The target is gluconokinase.

Target sequence: MTRAVYVMGVSGSGKSETGHALAQALHAPFLDADDLHAPEAIEAMARGIPLTDTDRGPWLVRVRSAVDALCQEGQLDTIIVACSALRQAYRDVLRDTRTADVLFVYLAVERSVLESRLAVRQGHFMKAELLSSQLATLELPADEPQILTVPVQRDTSLEEVVQDILTRLR

Starting binder: SLFDEVDGEVDRLIRELEKNGDGNSKLYRFAKYFKEILKKLKREVSESGDDDDKEEAMFILIVIRKLAESLFEYFFNR

A model of the two together, with the target as the first chain:
Amino acid sequence: MTRAVYVMGVSGSGKSETGHALAQALHAPFLDADDLHAPEAIEAMARGIPLTDTDRGPWLVRVRSAVDALCQEGQLDTIIVACSALRQAYRDVLRDTRTADVLFVYLAVERSVLESRLAVRQGHFMKAELLSSQLATLELPADEPQILTVPVQRDTSLEEVVQDILTRLR
Amino acid sequence: SLFDEVDGEVDRLIRELEKNGDGNSKLYRFAKYFKEILKKLKREVSESGDDDDKEEAMFILIVIRKLAESLFEYFFNR
Repeated sequence: MTRAVYVMGVSGSGKSETGHALAQALHAPFLDADDLHAPEAIEAMARGIPLTDTDRGPWLVRVRSAVDALCQEGQLDTIIVACSALRQAYRDVLRDTRTADVLFVYLAVERSVLESRLAVRQGHFMKAELLSSQLATLELPADEPQILTVPVQRDTSLEEVVQDILTRLR
Repeated sequence: SLFDEVDGEVDRLIRELEKNGDGNSKLYRFAKYFKEILKKLKREVSESGDDDDKEEAMFILIVIRKLAESLFEYFFNR
């Protein structure tokens, strides 16, 4: 059965970079699900307008259905999907499948590291309110099934994150 | 059409894998599998008049495009 690995975390946690590197190490296809929102939703989010649960629900179902379609014949060993998946209800939608063994990898990045990354990577200071909103939305997955939490500190390299995940997938 | 574009992109991935002598790999098997999914999607859309089925097929096409791009970047970005 195919393993569907969702790399999750707040904006700035390195989901896409980690997902891409993990996919390369596993020789697996990679998908960034956050790129699959409708163009209108992408534009709204770029302007700081958050998605509602009404907007997000159908998108999550479509992501799950596409992953199901790809995994149905068992031809993939693994698929890596970067997806914020900040609330338990969102993870429950993605987890509700019979075609794949679902695993969430939560990138638990220290707040100070997130602040540094967002300020530098954006080319301008990211507002503290935006980071706070992301963190307030986040429901920590600590007691949920099929979760790997990966601590990420100031000196943790991308390679170390990927190796930690690889070790724990075995 | 988007279907024809994605189908051509997967064909290009397959040709590059074959050219590099990598017909053994998981990546080649995945690319061939994407072609099988595309065939099924094309058949299902042509047999269905339902707008919801067509919209779902468009979404899956975009997903396959992204997956093929990731395999292409992995294989040829070095």

Every structure and binding outcome here is computed from modelled complexes, not measured.

Problem: What happens to predicted binding if we introduce F59I and L67K?

Solution: It falls sharply, and the model cannot place the binder reliably. Both positions lie in the binder's third helix, where F59 rests on the target's L36, R62, V63 and A66, and L67 nestles among its P29, F30, L31, L70 and I79. Burying a charged lysine in that greasy patch is probably costly, though the pair does not separate the two effects.

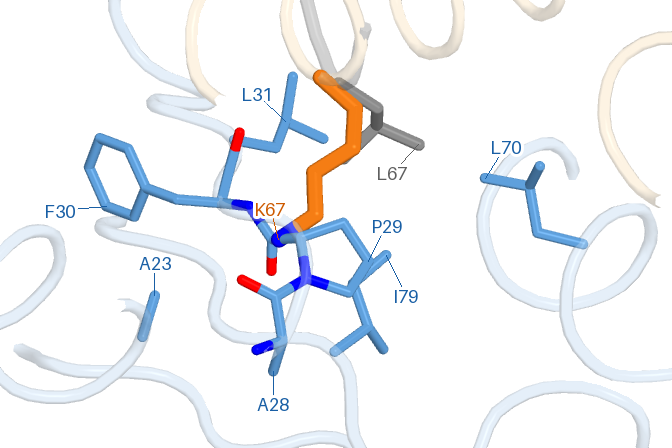
L67K, overlaid on the earlier pose near target P29, F30, L31, L70 and I79, with the old side chain gray, the new one orange and target residues blue. Here and below, any dashes link polar atoms that lie close in one sampled model; the text goes by what most predictions agree on, which may be fewer bonds.

Problem: What verdict would you give K66W with S70L?

Solution: Very unfavourable: predicted binding plunges, leaving no dependable pose. In the working design, K66 lies against the target's L31, and S70 hydrogen bonds to the backbone of target F30. Leucine has no hydroxyl to make that bond, and either larger side chain may crowd the target's strand.

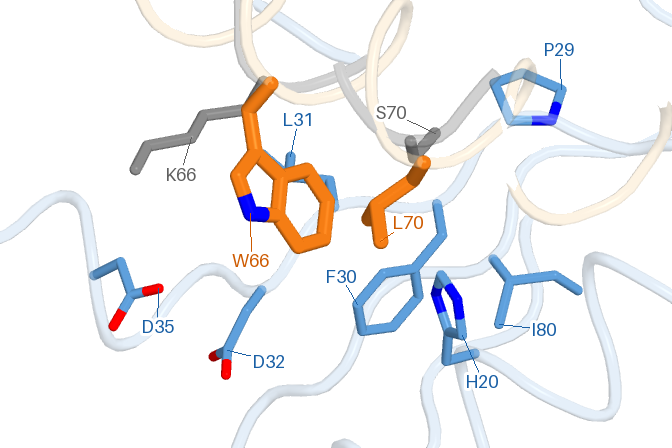
K66W and S70L, overlaid on the earlier pose beside target F30, L31 and D35.

Problem: What would you expect from F59N?

Solution: Expect weaker binding. Asparagine stays against the target's R62 and hydrogen bonds to its backbone, but gives up the ring's contacts with target L36, V63 and A66. One polar bond apparently cannot replace that much nonpolar surface.

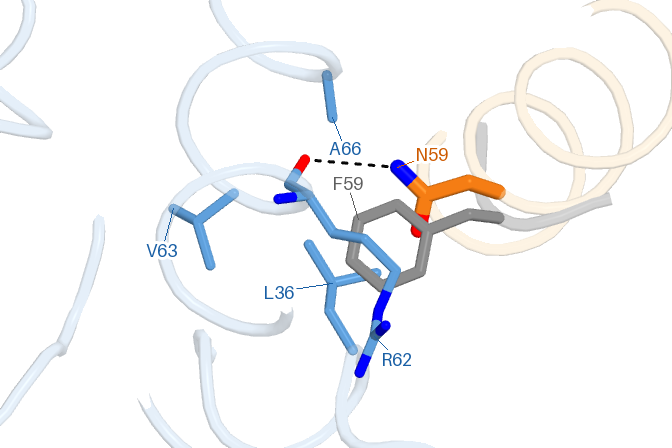
F59N among target L36, R62, V63 and A66.

Problem: Do F59Y and V63I leave the target bound more firmly in the model?

Solution: No, far less firmly, and no convincing pose emerges. The binder's V63 normally fits between target L31, L36 and A66, one helical turn from F59. Each swap adds just one heavy atom, so the fit may be tight, but either could be responsible.

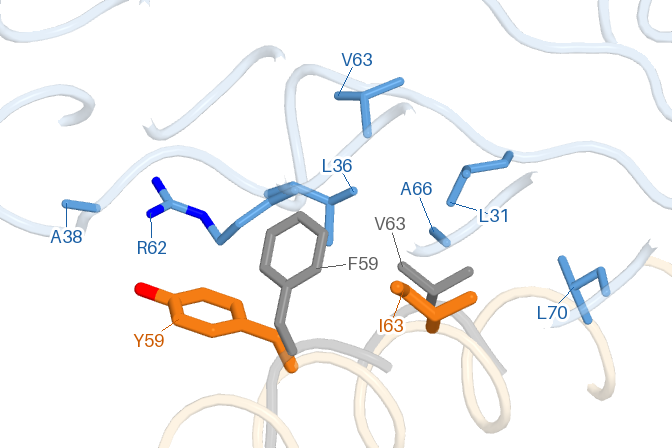
F59Y and V63I near target L31, L36, R62 and A66.

Problem: Would you keep or drop a candidate with F59I and Y74F?

Solution: Drop it; predicted binding suffers. I59 reaches only the target's R62, while F74, late in the third helix, merely grazes the target Q24 that tyrosine leaned on. Still, a pose survives with F59I, which points to L67K as the likelier cause of the earlier collapse.

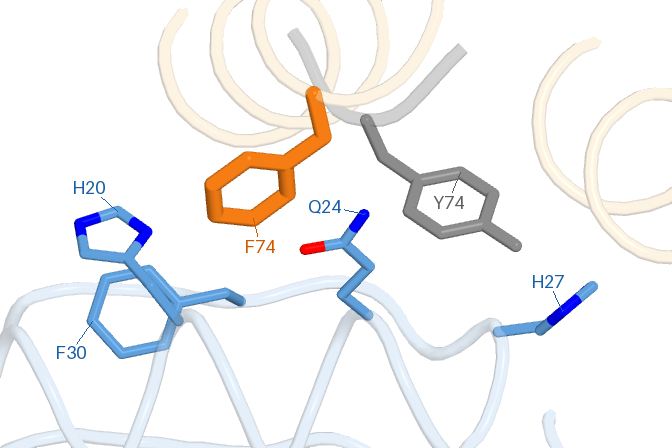
Y74F beside target H20, Q24 and H27.

Problem: Is the candidate with F30W and L67F predicted to be a stronger or weaker binder?

Solution: Neither; it is about on par. In the binder's second helix, W30 keeps the contacts with target P29 and L76 and adds I79. F67 meets the same target residues as leucine. Extra nonpolar bulk seems tolerated but unrewarded, and the starting binder remains the working design.

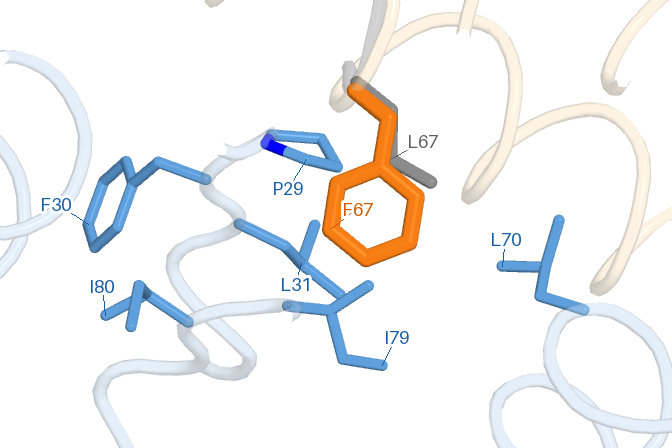
L67F among target P29, F30, L31, L70 and I79.

Problem: How does predicted binding respond to Y33V plus F59L?

Solution: It decreases. The binder's Y33 hydrogen bonds to the backbone of target L70 and spreads over L70, E73, Q75 and L76, where a helix runs into a loop. Valine loses the bond and touches only E73 and Q75. L59 holds target L36 and R62 but loses V63 and A66. Either lost ring could matter.

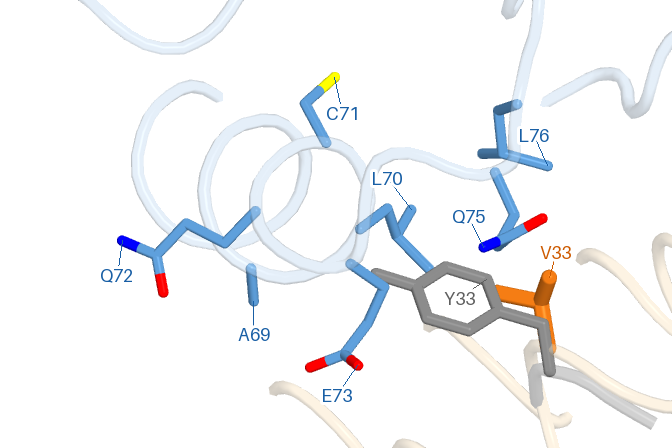
Y33V near target L70, E73, Q75 and L76.

Problem: What is your verdict on E55S with F59M?

Solution: Unfavourable; computed binding goes down. Both positions face the target's R62. Serine gives up E55's salt bridge to it, and methionine touches that arginine alone. The losses cannot be weighed separately, but every nonaromatic residue tried at 59 has come with a decline.

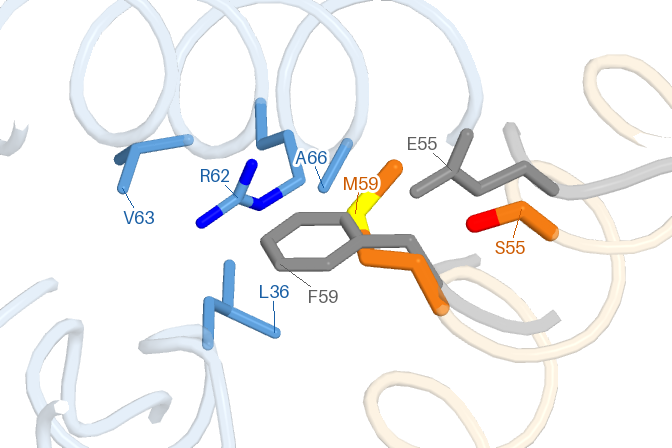
E55S and F59M near target L36, R62 and A66.

Problem: What should we expect if F30Y is applied to the binder?

Solution: Expect much stronger binding. The ring still rests on target P29 and L76, and its new hydroxyl hydrogen bonds to both the backbone and side chain of target D77. Tyrosine seems to suit a site where nonpolar surface borders a polar loop, supplying bonds that neither phenylalanine nor tryptophan makes here. This becomes the working design.

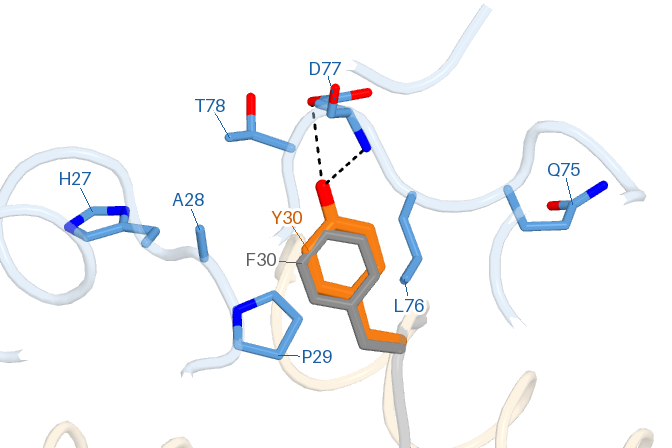
F30Y beside target P29, L76 and D77.

Problem: Is the modelled grip any firmer with I37V and F59Y?

Solution: Yes, it is firmer, and both swaps carry forward. V37, in the second helix, only brushes the target L70 that isoleucine pressed against, while the binder's V63 now reaches it and I60 shifts from target A66 to A69. Y59 meets target L36 and R62, just as leucine did, so contacts alone do not explain the gain, and neither swap can claim it. Tyrosine evidently can fit, casting suspicion on V63I in the earlier pairing, although the background differs.

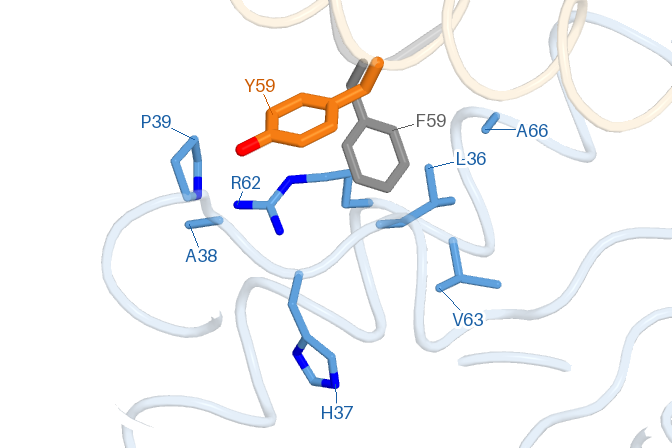
F59Y near target L36, R62, V63 and A66.

Problem: Would you keep K26F or let it go?

Solution: Let it go; predicted binding suffers badly. K26, in the second helix, forms a salt bridge with target D77 and hydrogen bonds to the backbone of target L26. Phenylalanine can do neither and keeps only the contact with target H27. The site appears to want lysine's charged tip.

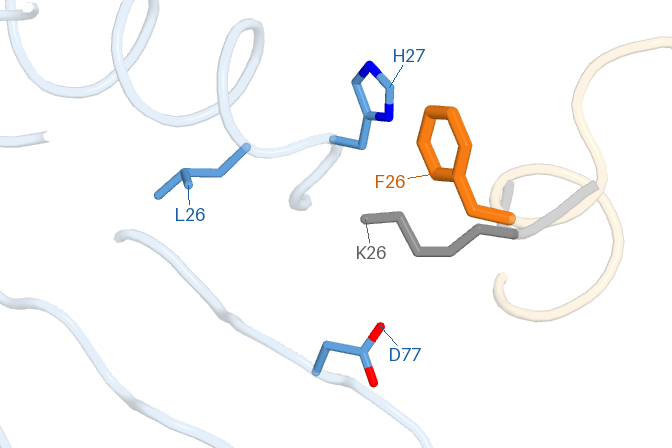
K26F beside target L26, H27 and D77.

Problem: Does R78N make a stronger or weaker binder in the model?

Solution: Neither, and it is not adopted. At the binder's C-terminus, arginine only skims target Q24 and asparagine finds no lasting partner, so there is probably little to lose.

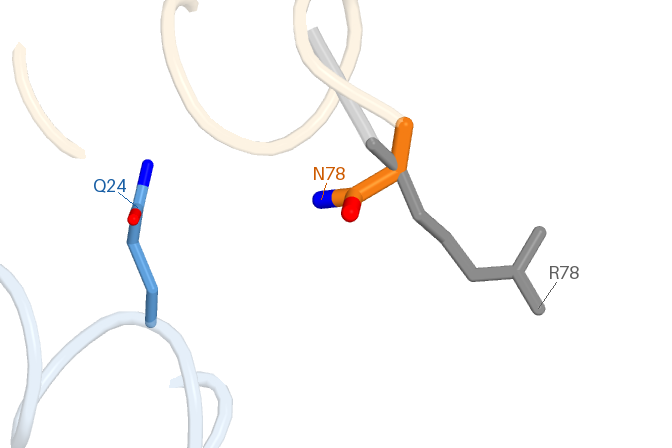
R78N near target Q24.

Problem: Suppose we introduce K26Y and N77Q. Where does predicted binding go?

Solution: Down. Like phenylalanine, Y26 keeps target H27 but loses the bonds to L26 and D77. Near the end of the third helix, Q77 loses a faint touch on target Q24. Given the K26F result, the missing lysine is the likelier cause.

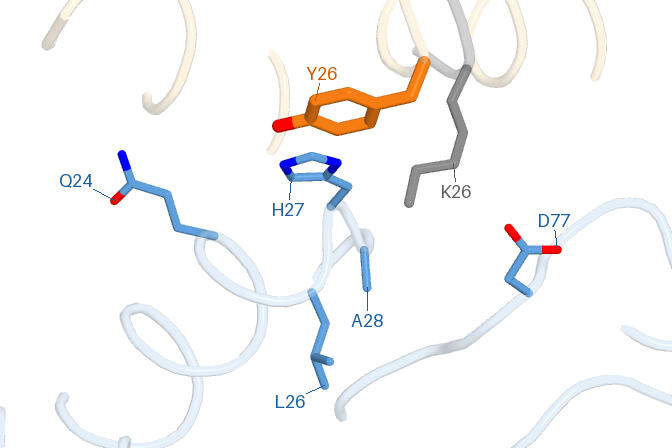
K26Y near target L26, H27 and D77.

Problem: How would you judge D22E together with Y74Q?

Solution: Favourable; predicted binding goes up, and both swaps join the working design. Q74 gives up tyrosine's contact with target A23, stays against Q24 and gains a hydrogen bond to the backbone of target A28. That bond is a plausible explanation, since loop position 22 has no lasting target contact either way, but neither swap is tested alone.

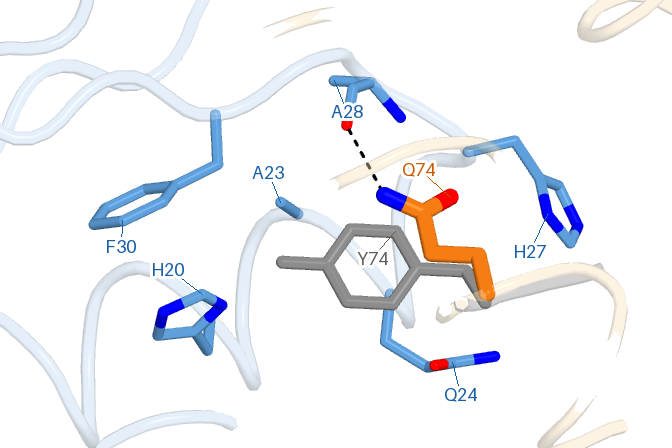
Y74Q near target A23, Q24 and A28.

Problem: What would you anticipate from R29G?

Solution: Expect roughly unchanged binding, so arginine stays. Glycine removes this second-helix residue's salt bridge with target D77 and its hydrogen bond to the backbone of target Q75. The contacts do not explain why that costs so little, though binder K26 and Y30 may already satisfy D77.

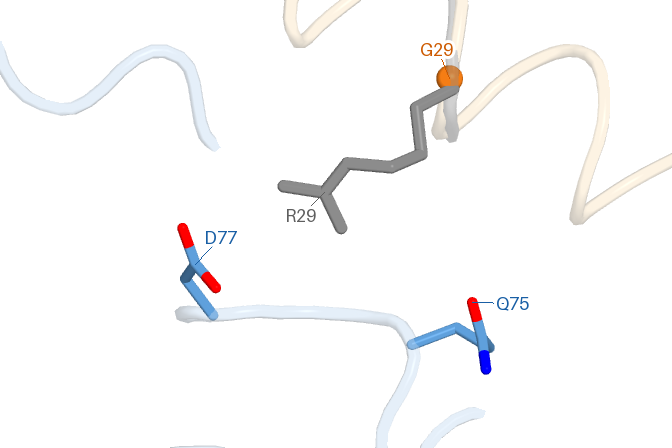
R29G beside target Q75 and D77.

Problem: Is the target predicted to be held more firmly with L27G?

Solution: No, about as firmly, and the working design stands. This second-helix position loses its contact with target H27, while binder I62 picks up target L36. K26 also loses its bond to the backbone of target L26, hinting that its salt bridge is the more valuable interaction.

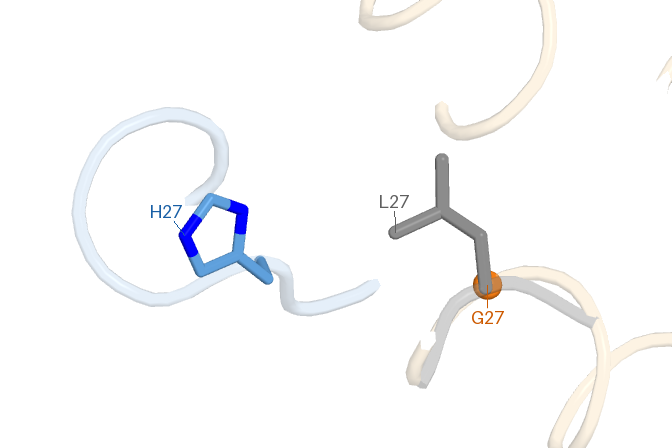
L27G next to target H27.

Problem: Is L67V one to keep or to drop?

Solution: Either way; predicted binding hardly shifts, and leucine stays. Valine retains target P29 and L70 but no longer reaches F30, L31 or I79. Considering the phenylalanine and lysine candidates too, being nonpolar seems to matter more here than size.

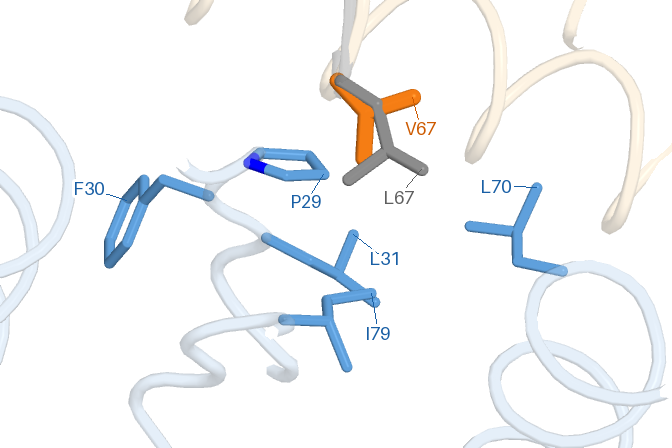
L67V among target P29, F30, L31, L70 and I79.

The best design carries D22E, F30Y, I37V, F59Y and Y74Q. It has a confidently modelled interface and is predicted to bind far better than the starting binder.

Final sequence: SLFDEVDGEVDRLIRELEKNGEGNSKLYRYAKYFKEVLKKLKREVSESGDDDDKEEAMYILIVIRKLAESLFEQFFNR

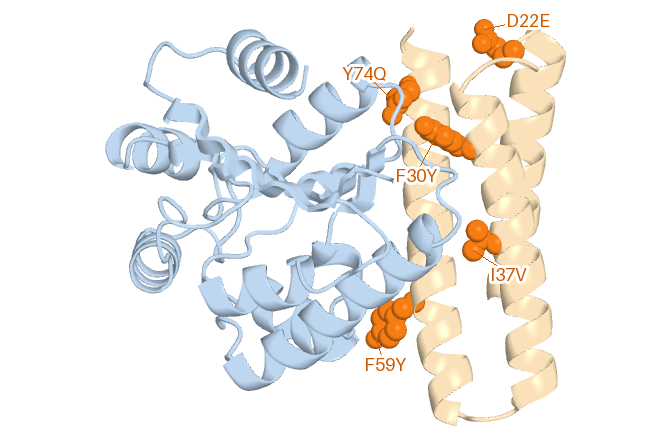
The final complex, with the target pale blue, the binder pale orange and the changed side chains as orange spheres.

What does gluconokinase want from a binder? The clearest predicted preferences surround its D77: lysine at binder position 26 for a salt bridge, and tyrosine at 30 to cover target P29 and L76 while hydrogen bonding to the aspartate. Over the target's nonpolar patch, the predictions favor an aromatic ring at 59 and a hydrophobic residue, of flexible size, at 67. From paired swaps only, they also favor valine at 63, along with Y33, S70 and Q74, which each bond to target backbone.

The predictions argue against aromatics at 26, nonaromatic residues at 59, a charge at 67, and added bulk at 66 and 70 together. Binder positions 27, 29 and 78 appear forgiving, even though some of them make appealing contacts.